The target is an ABC transporter substrate-binding protein.

Target sequence: MNLLVIGGHERMEKDYMVMAKKKGYKTKVYTTMSSKLNNSIGRPDAVVILTSTVSHKMSRTVESQAKKQDILIVRHKNSSKVAFNECLDMVDECLGNCSKCKLKDKQKQKNI

Starting nanobody, numbered sequentially along the chain: EVQLLESGGGLVQPGGSLRLSCAASGFTVNRYGMSWVRQAPGKGPEWVSGITARRGRTYYADSVKGRFTISRDNSKNTLYLQMNSLRAEDTAVYYCAKLAYYGGSAYISYRGQGTLVTVSS

Predicted starting complex, target first:
Amino acid sequence: MNLLVIGGHERMEKDYMVMAKKKGYKTKVYTTMSSKLNNSIGRPDAVVILTSTVSHKMSRTVESQAKKQDILIVRHKNSSKVAFNECLDMVDECLGNCSKCKLKDKQKQKNI
Amino acid sequence: EVQLLESGGGLVQPGGSLRLSCAASGFTVNRYGMSWVRQAPGKGPEWVSGITARRGRTYYADSVKGRFTISRDNSKNTLYLQMNSLRAEDTAVYYCAKLAYYGGSAYISYRGQGTLVTVSS
């Protein structure tokens, strides 16, 4: 499972990668634009954009490439560990991936 | 109005095959991550397989890799589980499900009533 993270603080880069690895994601983090990223985002399973820490140009470039490939995009205003965990939960939900999760016995009542 | 209807379960000998179906209504199945979950008698639920929203990349529990294949037919809004090389430990009620995730744990957000698979000599 490959994850592309755009933005965040450079000092948090290792934290994002460790948190994602615990959920089974191999993660690339770009806190600033590079020529490699500008040319291709690759083929990740999802893109997380931490919008408060990215330029509009960087966000537009990545989002355009992701949309063309029909790649899942998850956005969050904050770049904290809490915010990144929320992003990972949203990615897990959209990917239907529980290879590294705990499936709880409790079942919430649903309006069906 | 969301409904998930599993079918295709039954009694099968070890080494046999079954194909489970899950007809979905009230939502478009390819817009969400979807899973198969099973529950053996007296045990908690176990995640079996998942398929991603949109691109349809697939994931499997280690216990079923190489034997089970998840797929979907978007024109029929239907999810499938092909089960080959069945073993006694695969005996369970199988549910198709949409999971919700909180704090590193998953919960069944929606599921059907399930279909029983019994693997026995």

All structures here, and every judgment that a replacement helps, hurts or preserves binding, are computed rather than measured.

The first variant is G33Q, in CDR1, where the binder's Gly33 makes a backbone hydrogen bond with target Cys94. Introducing G33Q decreases the predicted affinity, so the starting design remains the current lead. No reliable bound structure emerges. With the two backbones so close, there is probably little room for a glutamine side chain.

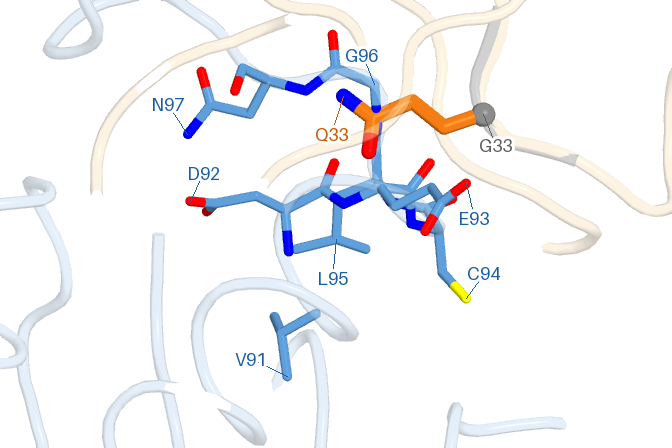
G33Q laid onto the earlier pose near target Glu93 to Gly96, with the old residue gray, the new one orange and target residues blue. Only one of the repeated predictions is pictured each time, with dashes for its possible hydrogen bonds; the text counts only contacts that most of the models share.

T52S removes a methyl group from a CDR2 threonine that rests against target Leu95. The mutant should bind far more avidly than the current lead, and takes its place. Ser52 still touches Leu95 and adds a backbone hydrogen bond to it, while binder Tyr59 also reaches that leucine. The smaller side chain likely lets CDR2 settle closer, outweighing the loss of hydrogen bonds from binder Gly33 and Ser35 to target Cys94 and Gly96.

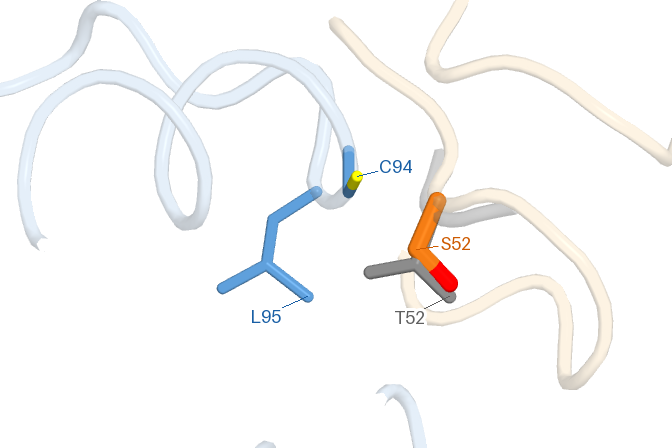
T52S beside target Cys94 and Leu95.

Next, S52T restores the threonine beside target Leu95, while R54F replaces a CDR2 arginine salt-bridged to target Asp70. Predicted binding is far worse than that of the current lead. The backbone bond to Leu95 and the salt bridge both disappear, and Phe54 only grazes target Leu72. Undoing T52S could explain much of the drop, so the cost of the phenylalanine is unclear.

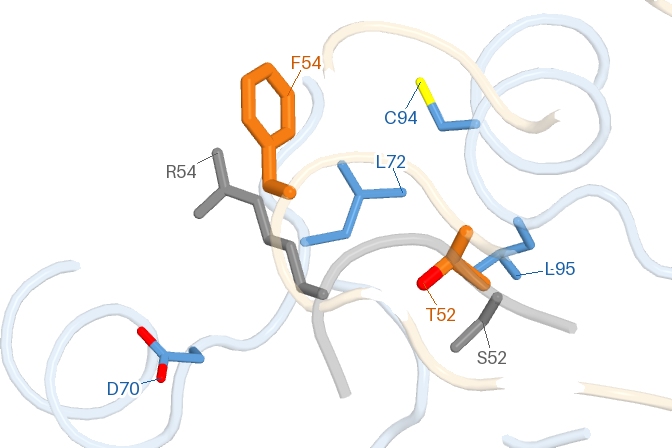
S52T and R54F with target Asp70, Leu72, Cys94 and Leu95.

G103S and G104E change adjacent CDR3 glycines. The backbone of Gly103 bonds to target Asp89, while Gly104 only brushes the target around Lys23 and Lys102. Introducing both leaves the predicted affinity about the same, and neither is kept. Ser103 adds a backbone bond to target Lys23, and Glu104 gains a salt bridge with target Lys22 and a backbone bond with Lys102. These polar contacts may only repay the cost of shedding water.

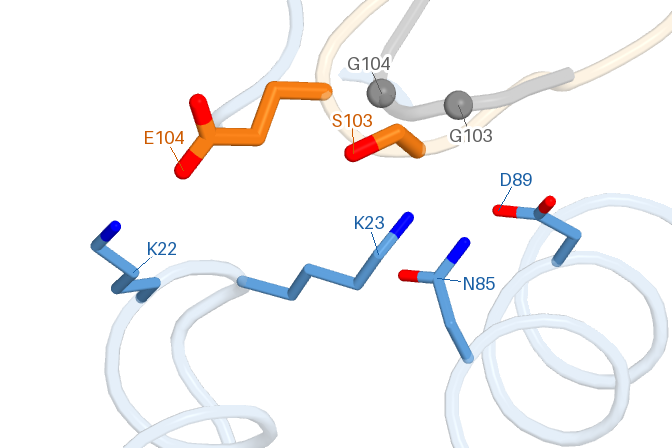
G103S and G104E near target Lys22, Lys23 and Asp89.

G33I puts a branched hydrophobic side chain on the CDR1 glycine, which now lies lightly against target Glu93 to Gly96. This mutant should bind far less avidly than the current lead. It cannot be placed on the target with confidence. Since polar glutamine also fares badly, bulk seems a likelier problem than polarity.

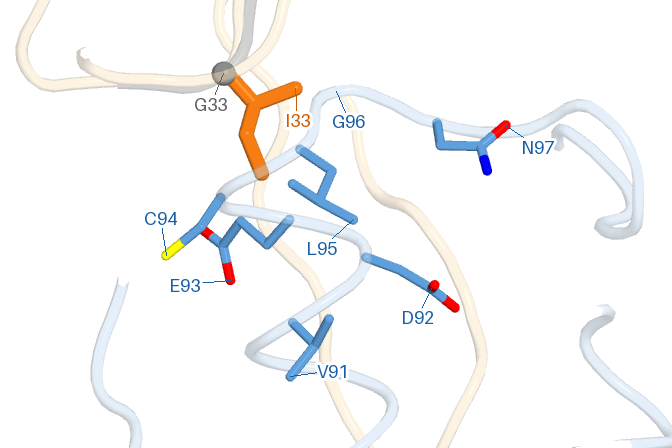
G33I laid onto the earlier pose, along target Val91 to Asn97.

G104S alters just the CDR3 glycine that skims target Lys23, Asp89, Cys101 and Lys102. Modelled binding is on par with that of the current lead, which stays. Ser104 forms a backbone bond with Lys102, binder Gly103 gains one to Lys23, and binder Arg55 meets target Ile71. Once again, extra hydrogen bonds around this turn bring no evident benefit.

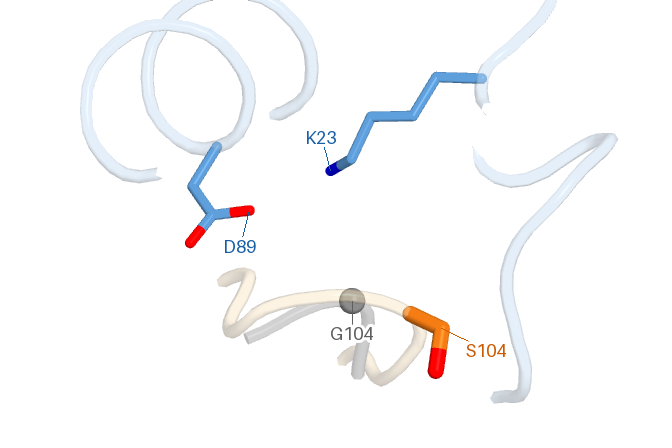
G104S with target Lys23 and Asp89.

G50L and Y110W come together. Gly50 in CDR2 just reaches target Gly96, and Tyr110 in CDR3 has no consistent partner. Introducing the pair sharply decreases the predicted affinity, and no dependable complex results. Leucine may crowd the target backbone around Gly96, though an effect of the tryptophan cannot be excluded.

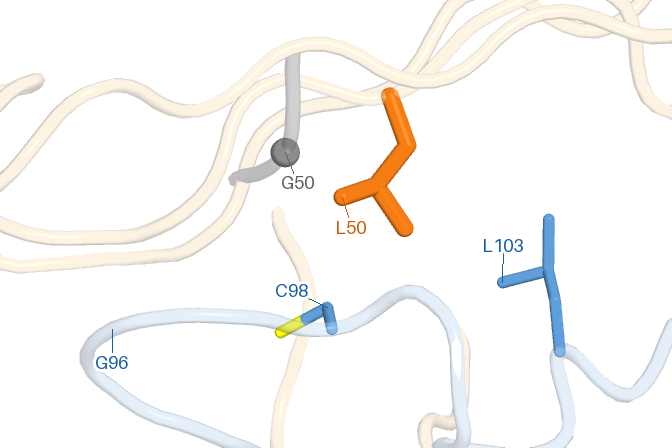
G50L near target Gly96, Cys98 and Leu103.

R54N puts a shorter, neutral side chain in place of the CDR2 arginine paired with target Asp70. The mutant should bind about as well as the current lead, and is not carried forward. Asn54 loses the salt bridge but lies against both Asp70 and target Leu72, which suggests that the charge pair contributes little on balance.

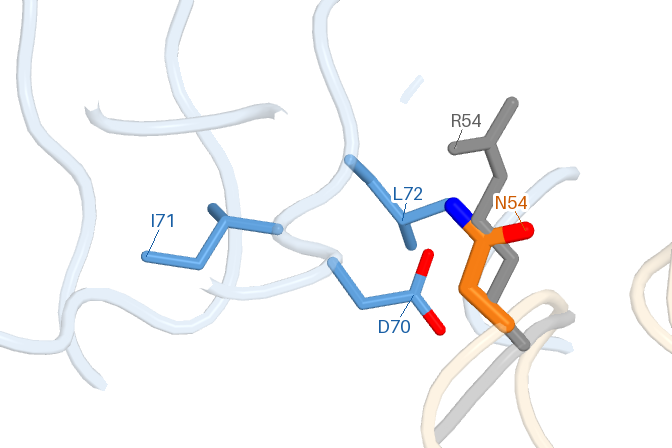
R54N beside target Asp70, Ile71 and Leu72.

G33P changes the CDR1 glycine near target Cys94, and Y101F accompanies it in CDR3. Tyr101 lies against target Asp89, Asp92, Glu93, Asn97 and Cys98, with a hydrogen bond to the Asn97 backbone. Binding after these replacements is predicted to be worse than that of the current lead. Phe101 keeps the packing and gains a backbone bond to Glu93, but loses the bond to Asn97. Pro33 touches Cys94, while binder Ala53 loses its backbone bond to that residue. Either the missing hydroxyl or the proline could be responsible.

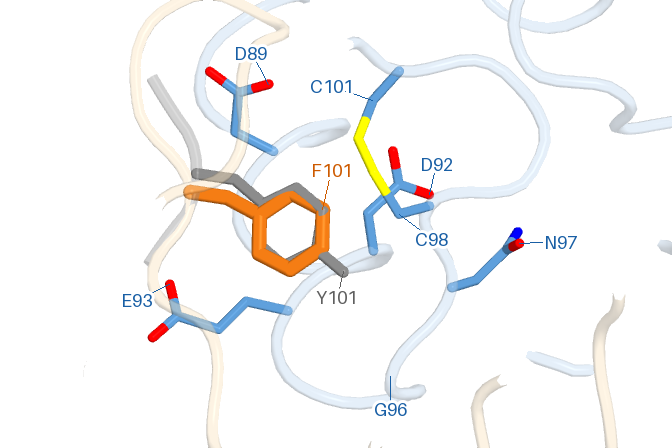
Y101F among target Asp89, Asp92, Glu93, Asn97 and Cys98.

Y59H replaces a CDR2 tyrosine that contacts target Met1, Leu95 and Asn97. Introducing it increases the predicted affinity, so the current lead now carries T52S and Y59H. His59 stays against Met1 and Asn97 and hydrogen-bonds to the Leu95 backbone. Elsewhere, binder Arg57 gains packing against target Asp45, and binder Tyr101 a backbone bond to target Glu93. The smaller ring probably suits the site because it offers a well-placed nitrogen while preserving most of the packing.

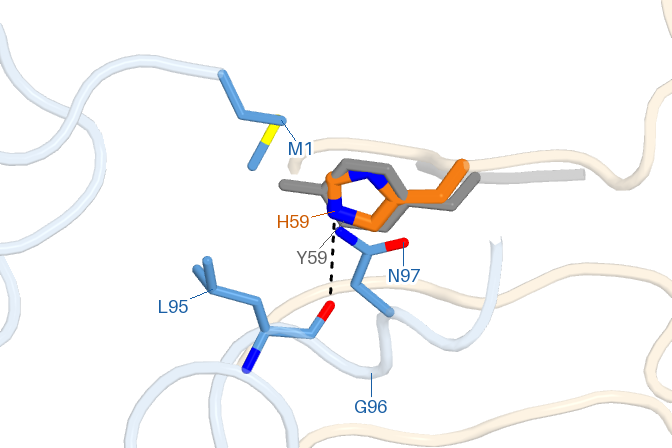
Y59H with target Met1, Leu95, Gly96 and Asn97.

L99R and Y107F both fall in CDR3, where Leu99 touches target Leu103 and Tyr107 touches target Lys104. The double mutant should bind far less avidly than the current lead. Its position on the target is uncertain. Forcing a charge into a contact between two leucines looks more damaging than removing a hydroxyl, but neither replacement is tested alone.

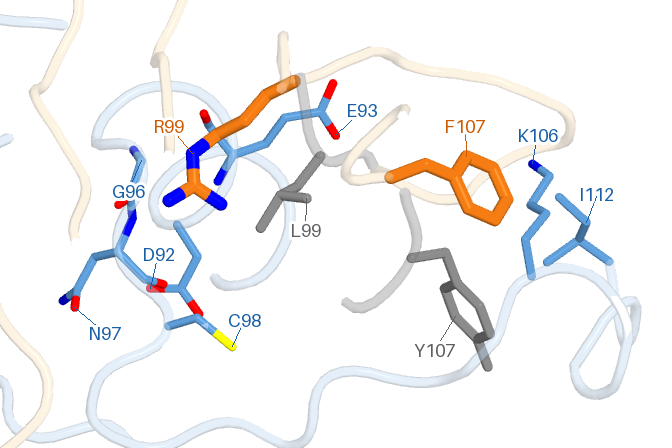
L99R and Y107F laid onto the earlier pose, with target Glu93, Asn97, Cys98 and Lys106.

A106L enlarges a CDR3 alanine that sits against target Leu103 and pairs its backbone with target Lys102 and Lys104. Computed binding is far worse than that of the current lead. Leu106 reaches target Cys98 and Cys101, but the bond to Lys102 goes, and binder Tyr101 loses packing on target Glu93 and its hold on Asn97. The larger side chain seems to disturb the seating of CDR3, despite new hydrogen bonds from binder Gly33, Ser35 and Trp47.

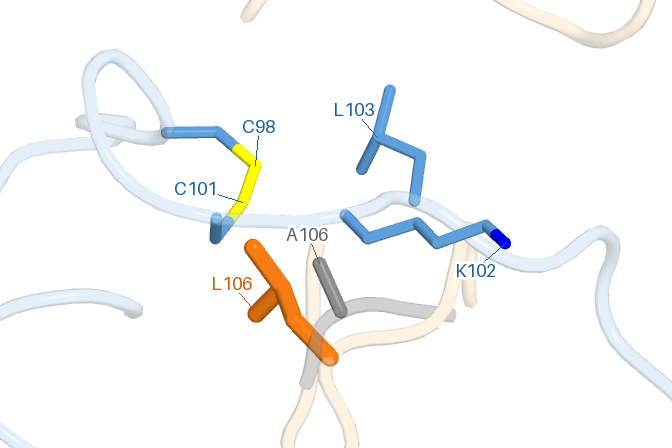
A106L beside target Cys98, Cys101, Lys102 and Leu103.

A100V and G104F add hydrophobic bulk to CDR3. Ala100 scarcely contacts target Glu93, and in the current lead the backbone of Gly104 bonds to target Asp89. Introducing the two increases the predicted affinity, and both are carried forward. Val100 remains marginal to the interface, whereas Phe104 lies against target Lys22 and Lys23 and makes a backbone bond with target Lys102. Lysine's long hydrocarbon stem is a good surface for an aromatic ring, so this packing is a plausible source of the gain, although valine may help by shaping the loop.

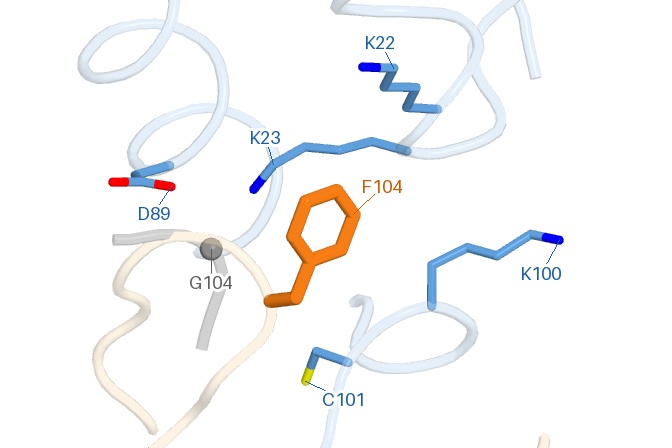
G104F with target Lys22, Lys23, Asp89 and Lys100.

A106L is then tried in this new background, where the alanine still pairs with the backbone of target Lys102 and Lys104. The mutant should bind far less avidly than the current lead. The binder shifts, the Lys102 bond is lost again, and Leu106 takes over contacts with target Asp92 and Glu93 from binder Tyr101. Similar losses in two backgrounds suggest that this position needs to stay small.

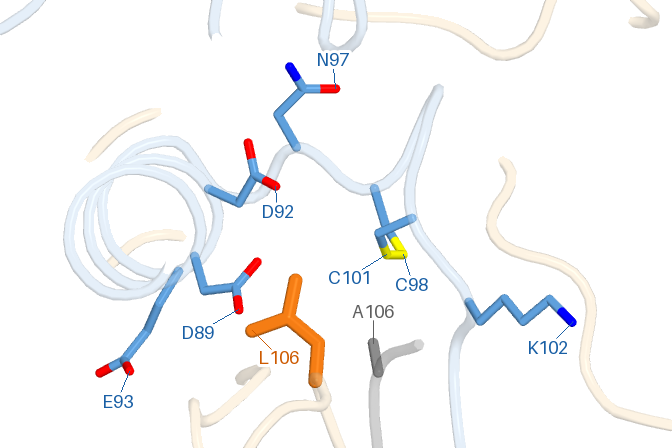
A106L near target Asp92, Glu93, Cys101 and Lys102.

F104W enlarges the CDR3 ring resting on target Lys22 and Lys23. Binding after this replacement is expected to be far worse than that of the current lead. Trp104 keeps the backbone bond to target Lys102 but leaves Lys22 and Lys23 for target Lys100, and binder Arg54 loses its packing on target Asp70. The indole apparently cannot fit where the phenyl ring does.

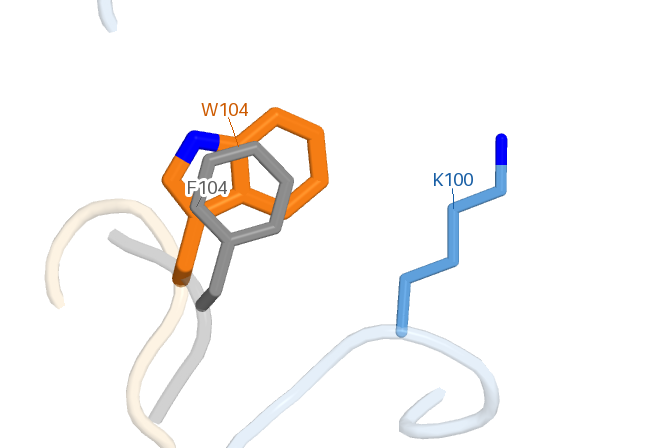
F104W beside target Lys100, with the old binder laid onto the new pose.

G50P replaces the CDR2 glycine next to target Gly96, and Y101D replaces the CDR3 tyrosine nestled among target Asp92, Glu93, Asn97, Cys98 and Cys101. Introducing them greatly decreases the predicted affinity, leaving no trustworthy structure to inspect. Aspartate would remove the ring and bring negative charge to an acidic patch, while proline could distort the strand at position 50. Either might be enough.

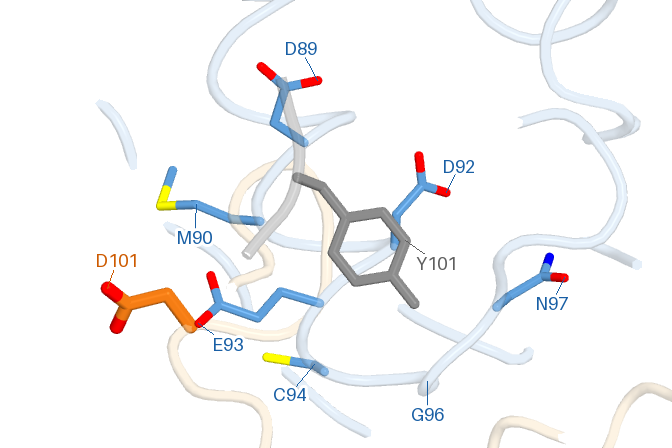
Y101D laid onto the earlier pose, near target Asp89, Asp92, Glu93 and Asn97.

Y102R and S105Y change two CDR3 residues, the first hardly touching target Asp89 and the second resting on target Lys104. This mutant should bind much as the current lead does, and neither replacement is kept. Arg102 forms no salt bridge with Asp89, while Tyr105 contacts target Lys102 as well as Lys104. Both positions may be exposed enough to accept quite different side chains.

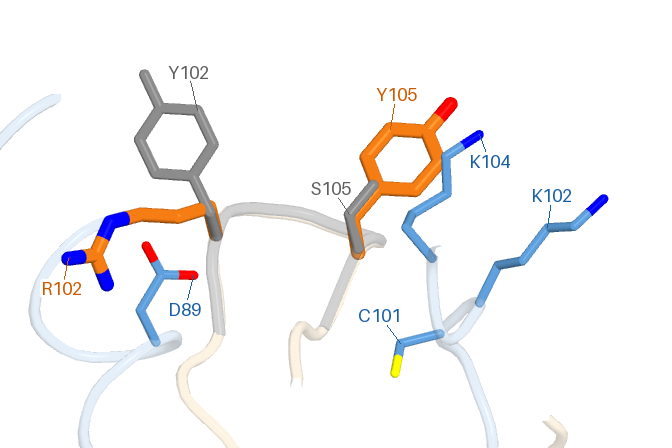
Y102R and S105Y with target Asp89, Lys102 and Lys104.

R54N is combined with A106P. Arg54 in CDR2 now lies against target Asp70 and Leu72, and Ala106 in CDR3 holds its backbone bonds to target Lys102 and Lys104. Predicted binding is far worse than that of the current lead, with no convincing bound arrangement. Because R54N alone is neutral in an earlier background, suspicion falls on proline, which lacks the amide hydrogen that such backbone pairing uses.

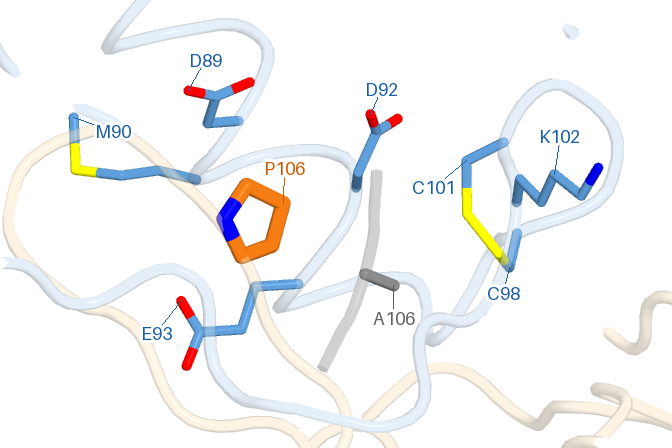
A106P laid onto the earlier pose, near target Cys98, Cys101 and Lys102.

The best design overall carries T52S, Y59H, A100V and G104F. It is predicted to bind far better than the starting nanobody, and its interface is modelled with confidence.

Final sequence: EVQLLESGGGLVQPGGSLRLSCAASGFTVNRYGMSWVRQAPGKGPEWVSGISARRGRTHYADSVKGRFTISRDNSKNTLYLQMNSLRAEDTAVYYCAKLVYYGFSAYISYRGQGTLVTVSS

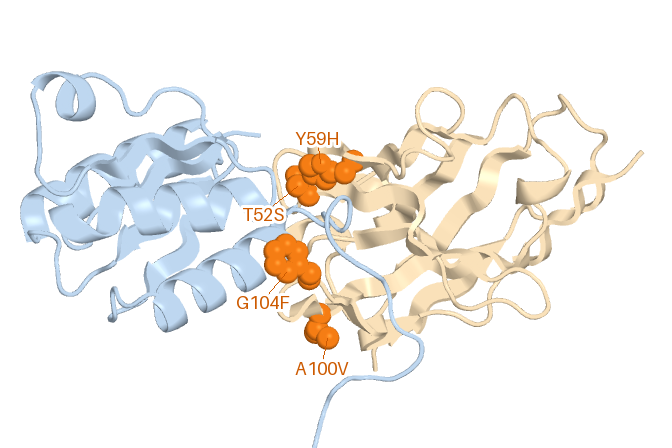
The whole final complex, with the target pale blue, the binder pale orange and the side chains that differ from the start as orange spheres.

The predictions favor a binder that fits closely along the target's backbone from Cys94 to Lys104. In CDR2, that means serine rather than threonine at 52 and histidine at 59, both hydrogen-bonded to target Leu95, with Ala53 bonded to target Cys94. In CDR3, they favor a small Ala106 paired with target Lys102 and Lys104, and Tyr101 lying against target Asp92 and Glu93 while bonding to Asn97. Phenylalanine at 104, introduced together with Val100, covers target Lys22 and Lys23.

Around these, the modelled interface keeps the binder's hydrophobic Val37, Pro45, Trp47 and Leu99 against target Leu103, plus salt bridges from binder Arg57 to target Asp45 and from binder Lys98 to target Glu93. Binder positions 54, 102, 103 and 105 appear more forgiving, though the replacements tolerated there bring no predicted gain.

The predictions argue against bulk at binder position 33, leucine at 106 and tryptophan at 104. Less certainly, because the evidence comes from paired replacements, they also disfavor replacing Gly50 or Tyr101, putting a charge at 99, and placing proline at 33 or 106. Across the series, a new contact appears worthwhile only when the side chain fits without unseating the backbone pairing of CDR2 and CDR3.